# Reading a minibinder's interface with ribose 5-phosphate isomerase B

The starting design is a 71-residue minibinder that rests its first and third helices against its target, ribose 5-phosphate isomerase B from Streptomyces.

Target sequence: MSTIAIGSDDAGAAMKDALRDHLIAQGHEVKDYGSGEQEDYPDVAERVAMAVAGGRHERAVLVCGTGIGMAITANKVPGVRAAQIADAYSAERARKSNDAQIACFGARTLGIEHAKVCLDHWIASEFAGGRSLPKVRKIQEVEQRGLATYEEKSA

Starting binder sequence: DAARRRFLILRAVVELYRSQGLSIEEAVEIYRAAVAEDEAEHPGDVDEDTDREDQEEIRQLVRYLRVLDRL

Structure prediction before any mutation:
């Protein structure tokens, strides 16, 4: 497995550090993109999401107060699927069904031990393909149509 | 810091690629020139791992531009 990216804002820093250490203890290589010093959560999310889209990391973990802003921002980067995760079932399905490359957690909405459990489920899961594949392709098609409409209006 | 400066270079090159219809090769040449200028301006940031990291950043750029071309 490639090096896992991890990042947070100030609110997520303690959880990010705990999740980083947890992944390292499990034998993963982790690149830490920081805790939002001199940056806001969208800046951290953009840097990490572009590295994922560019193939530097297969998976990334982003943490803020709720995980919601991280997921919203990461999903603006073409080619990225990010999921806000608050339970183990969602963690599992985010990878198996939606092929999410980025897992987003909320430091104010989850305890650190609960986040570790969710992270373990997501890490252990792989995209199942099958009936999910055409649905993921439709997500890509929605993205493509949005980009094409924008370019036409700008012309 | 060095990582943020490099990201800003990457983002700027992606925007030029999109706005000016560059080839991937042209975008890579611009990226290399901008990275070389940054390294010349910040020689204290250059070490044994810099060449490997520059190569990985170029791979990241190329792969990302290919994602954009497919969309």

On binder helix 1, Phe7 lies against target Glu46, Arg47 and Met50, while Arg11 pairs with target Glu46. Helix 3 crosses the target's surface from Met50 to Arg56 and continues toward Pro78. Nothing here has been assayed: structures and binding effects alike are a model's predictions.

Each step makes one or more replacements in the parent sequence, meaning the best design so far.

## Contacts along both helices

Problem 1: Would you expect R63L, on helix 3, to loosen the binder's hold?

Solution: Yes, the predicted hold loosens greatly. Leucine still touches target Gly54 but cannot make arginine's hydrogen bond to the Gly55 backbone. Binder Glu53 also loses its salt bridge to target Arg56, while binder Arg18 gains one to target Glu151. Which change matters most is unclear.

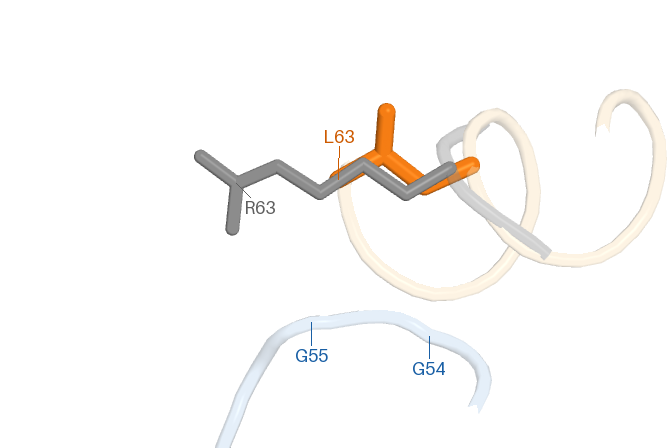
R63L beside target Gly54 and Gly55, with the old side chain gray, the new one orange and target residues blue. The close-ups each come from a single predicted structure, whose polar contacts are dashed; the text follows the consensus of the predictions, so the two can differ.

Problem 2: Suppose you might order the F7S variant, altered on helix 1. Does it bind better or worse than the parent sequence?

Solution: Far worse, by prediction. Phe7 covers target Glu46, Arg47 and Met50, and with serine the model finds no reliable placement for the binder. A small hydroxyl side chain probably cannot replace the ring's broad nonpolar surface.

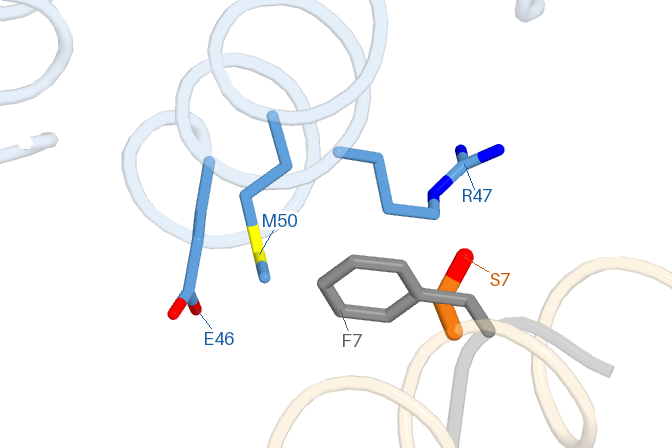
F7S with target Glu46, Arg47 and Met50.

Problem 3: Does Q60I, on helix 3, give better affinity than the parent sequence has?

Solution: No, predicted affinity is much poorer. Gln60 rests on target Ala51 and Gly54, whereas isoleucine leaves the docking uncertain. Branching near the backbone may fit badly against these small residues.

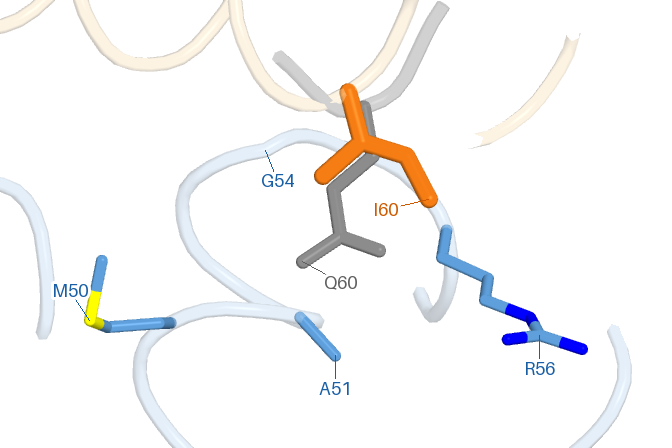
Q60I with target Met50, Ala51, Gly54 and Arg56.

Problem 4: Would R4L, early in helix 1, make the design bind any differently?

Solution: No, modelled binding is essentially unchanged. Leucine gives up a hydrogen bond to target Gln38 but stays against Glu39, suggesting that arginine's polar tip is dispensable. The starting design remains the parent sequence.

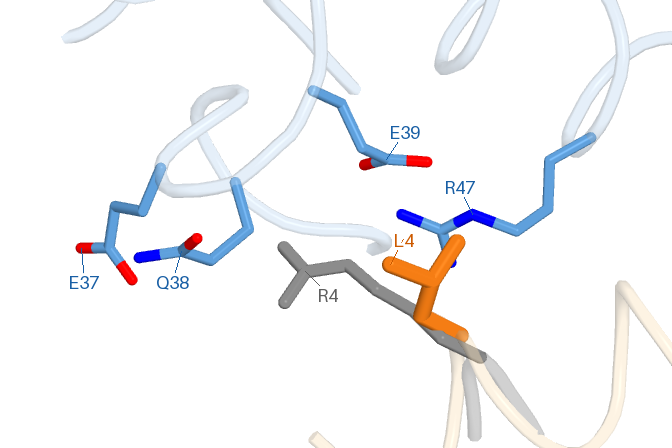
R4L with target Glu37, Gln38, Glu39 and Arg47.

Problem 5: Would you expect R63A to loosen the hold?

Solution: No, the predicted hold tightens, and R63A is carried forward. Like leucine, alanine keeps contact with target Gly54, loses the Gly55 bond and comes with the bridge from binder Arg18 to target Glu151. Unlike leucine, it preserves binder Glu53's bridge. This spot may simply dislike a bulky, branched hydrocarbon.

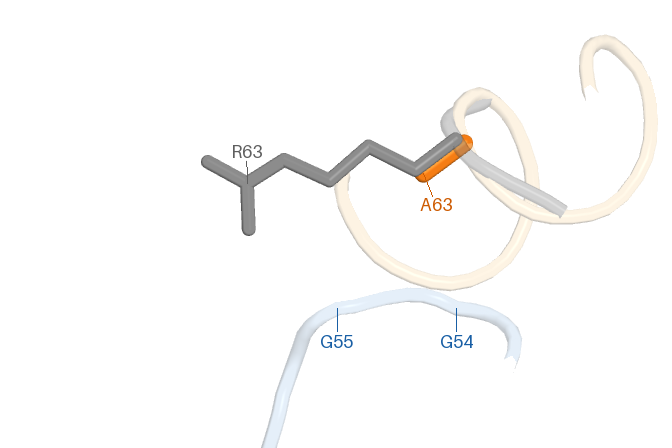
R63A with target Gly54 and Gly55.

## Charged positions and their surroundings

Problem 6: You are considering R18E, on helix 1. Does it bind better or worse than the parent sequence?

Solution: Worse; computed binding drops sharply. The salt bridge to target Glu151 becomes a close encounter between negative charges. Their repulsion likely outweighs a hydrogen bond gained between binder Arg70's backbone and target Gln144.

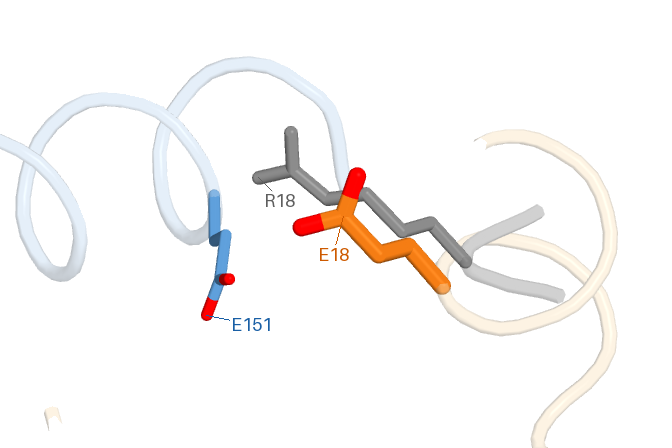
R18E with target Glu151.

Problem 7: Does D54V, on helix 3, improve affinity?

Solution: Yes, predicted affinity is better, and D54V joins the parent sequence. Neither side chain touches the target steadily, and binder Glu53 loses its bridge to target Arg56, so the contacts do not explain the gain.

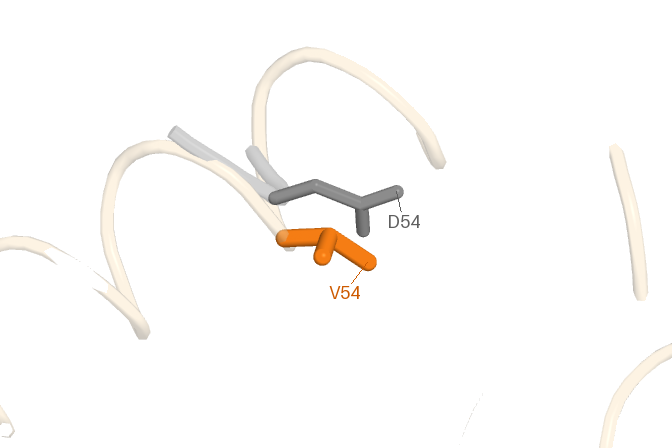
D54V, with no target residue near enough to draw.

Problem 8: Would R11N on helix 1, together with V67Y on helix 3, change binding?

Solution: Yes, it is predicted to be far weaker. In the parent sequence, Arg11 bridges to target Glu46, and Val67 grazes target Ala53, Pro78 and Gly79. The variant cannot be placed with confidence. Lost charge pairing or crowding by tyrosine could be responsible, but neither replacement is tested alone.

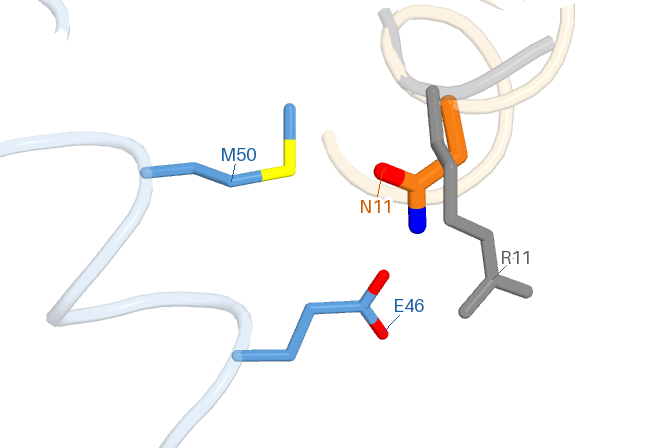
R11N laid onto the parent's pose, with target Glu46 and Met50.

## The surface around target Met50 and Pro78

Problem 9: Would you expect L10F on helix 1, with L68K on helix 3, to loosen the hold?

Solution: Yes, the modelled hold is much looser. Leu10 only brushes target Met50, and Leu68 sits against target Pro78. No dependable complex emerges for the variant. The larger ring may not fit, lysine's charge may suit the nonpolar proline poorly, or both.

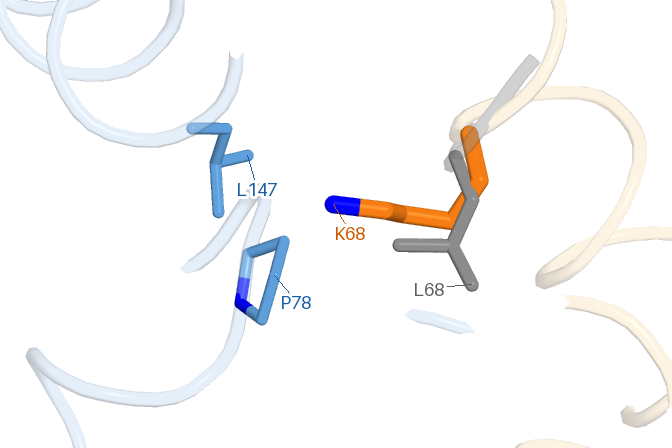
L68K laid onto the parent's pose, with target Pro78 and Leu147.

Problem 10: If you order Q60Y, should you expect better or worse binding?

Solution: Worse; predicted binding falls steeply. Glutamine's fit against target Ala51 and Gly54 gives way to an uncertain arrangement, perhaps because the helices lie too close for an aromatic ring.

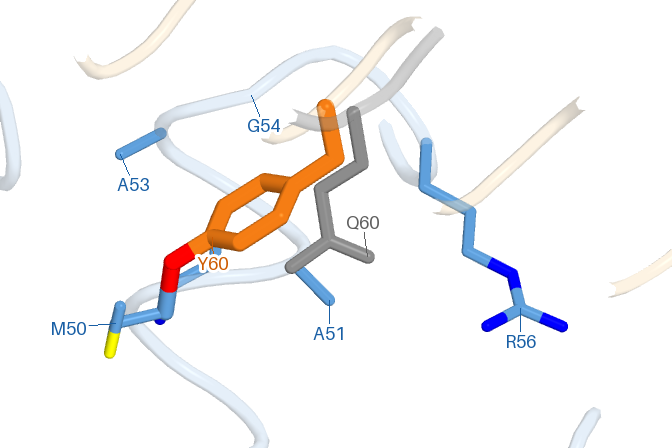
Q60Y with target Met50, Ala51, Ala53, Gly54 and Arg56.

Problem 11: Does V14I, on helix 1, give better affinity?

Solution: No, computed affinity is far poorer. Both side chains merely skim target Met50, so local contacts offer little explanation. Binder Tyr64 loses touch with target Val77, hinting that the extra carbon shifts the packing.

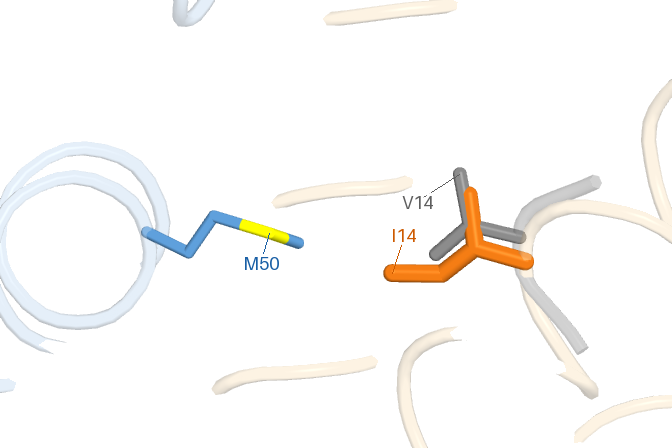
V14I with target Met50.

Problem 12: Would R18L, together with Y64M on helix 3, make the design bind differently?

Solution: Yes, much more weakly in the prediction. Arg18 pairs with target Glu151, and Tyr64 spans target Met50, Ala53 and Val77. With both the charge and the ring gone, the binder's position is unresolved, and either loss could be the cause.

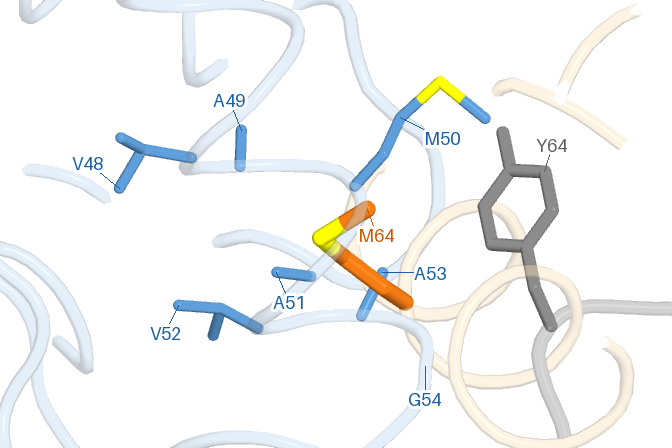
Y64M laid onto the parent's pose, with target Val48 through Gly54.

Problem 13: Would you expect Y64G alone to loosen the hold?

Solution: Yes, the predicted hold loosens severely. Glycine has no side chain to cover target Met50, Ala53 and Val77, and no trustworthy docking results. Its flexibility may also unsettle helix 3.

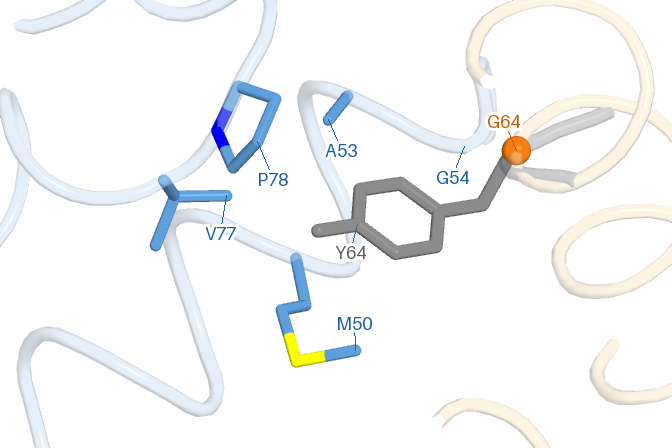
Y64G laid onto the parent's pose, with target Met50, Ala53, Gly54, Val77 and Pro78.

Problem 14: Y64V is a candidate for ordering. Does it bind better or worse than the parent sequence?

Solution: Far worse, the model predicts. Valine reaches target Ala53 but misses Met50 and Val77. Binder Val67 settles onto target Pro78, apparently without compensating. Position 64 seems to need reach as well as nonpolar character.

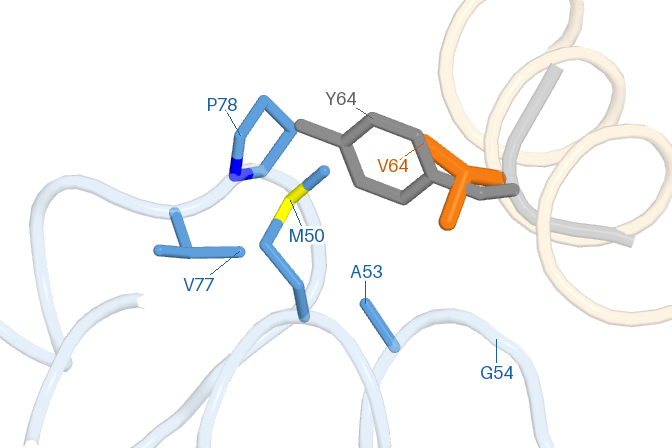
Y64V with target Met50, Ala53, Gly54, Val77 and Pro78.

## Target Gly54 and the Gln38 loop

Problem 15: Does Q60A give better affinity?

Solution: No, predicted affinity is poorer. Alanine keeps target Gly54 and touches Arg56 but loses Ala51. The penalty is milder than with isoleucine or tyrosine, suggesting that the site tolerates a short side chain better than an awkwardly shaped one.

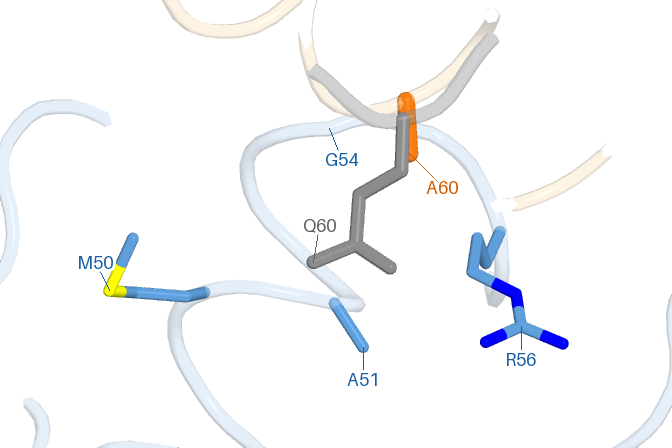
Q60A with target Met50, Ala51, Gly54 and Arg56.

Problem 16: Would R4I with A63N make the design bind differently?

Solution: Yes, it is predicted to bind more strongly, and both replacements are kept. In the parent sequence, Arg4 bonds to target Glu37's backbone and bridges to Glu39, but lies near the target's positive Arg47. Ile4 trades those interactions for packing against target Gln38 and Glu39, and binder Asp1 gains a backbone hydrogen bond to Gln38.

Asn63 keeps alanine's contact with target Gly54 and adds a hydrogen bond to its backbone. Relieved repulsion and new bonds could both help, but neither replacement can be credited alone.

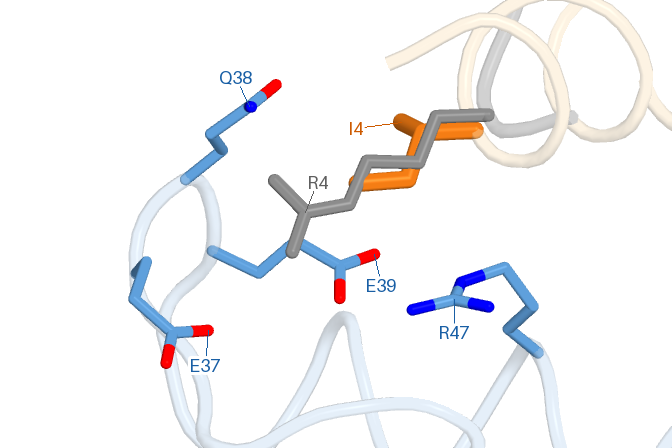
R4I with target Glu37, Gln38, Glu39 and Arg47.

## The whole interface

The best design in the series carries R4I, D54V and R63N relative to the start. It is predicted to bind far better than the starting design, with a confidently modelled interface.

Final binder sequence: DAAIRRFLILRAVVELYRSQGLSIEEAVEIYRAAVAEDEAEHPGDVDEDTDREVQEEIRQLVNYLRVLDRL

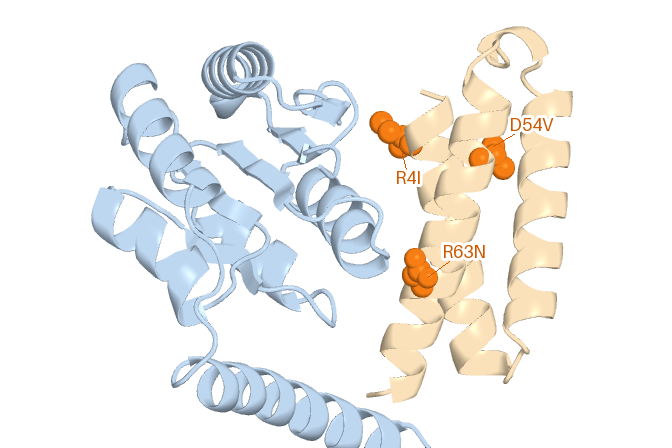
The final complex, with the target pale blue, the binder pale orange and side chains that differ from the start as orange spheres.

The predictions favor aromatic side chains at binder positions 7 and 64 around target Met50, glutamine at 60 against target Ala51 and Gly54, and a positive charge at 18 facing target Glu151. They also support keeping Arg11 opposite target Glu46 and Leu68 on target Pro78, though that evidence comes from paired replacements.

Binder position 63 does well with compact alanine or asparagine, position 4 accepts a nonpolar side chain, and valine is preferred to aspartate at 54 for reasons the contacts leave open. The predictions argue against shrinking either aromatic residue, placing an acid at 18, or using leucine at 63, isoleucine at 14, or branched or bulky side chains at 60.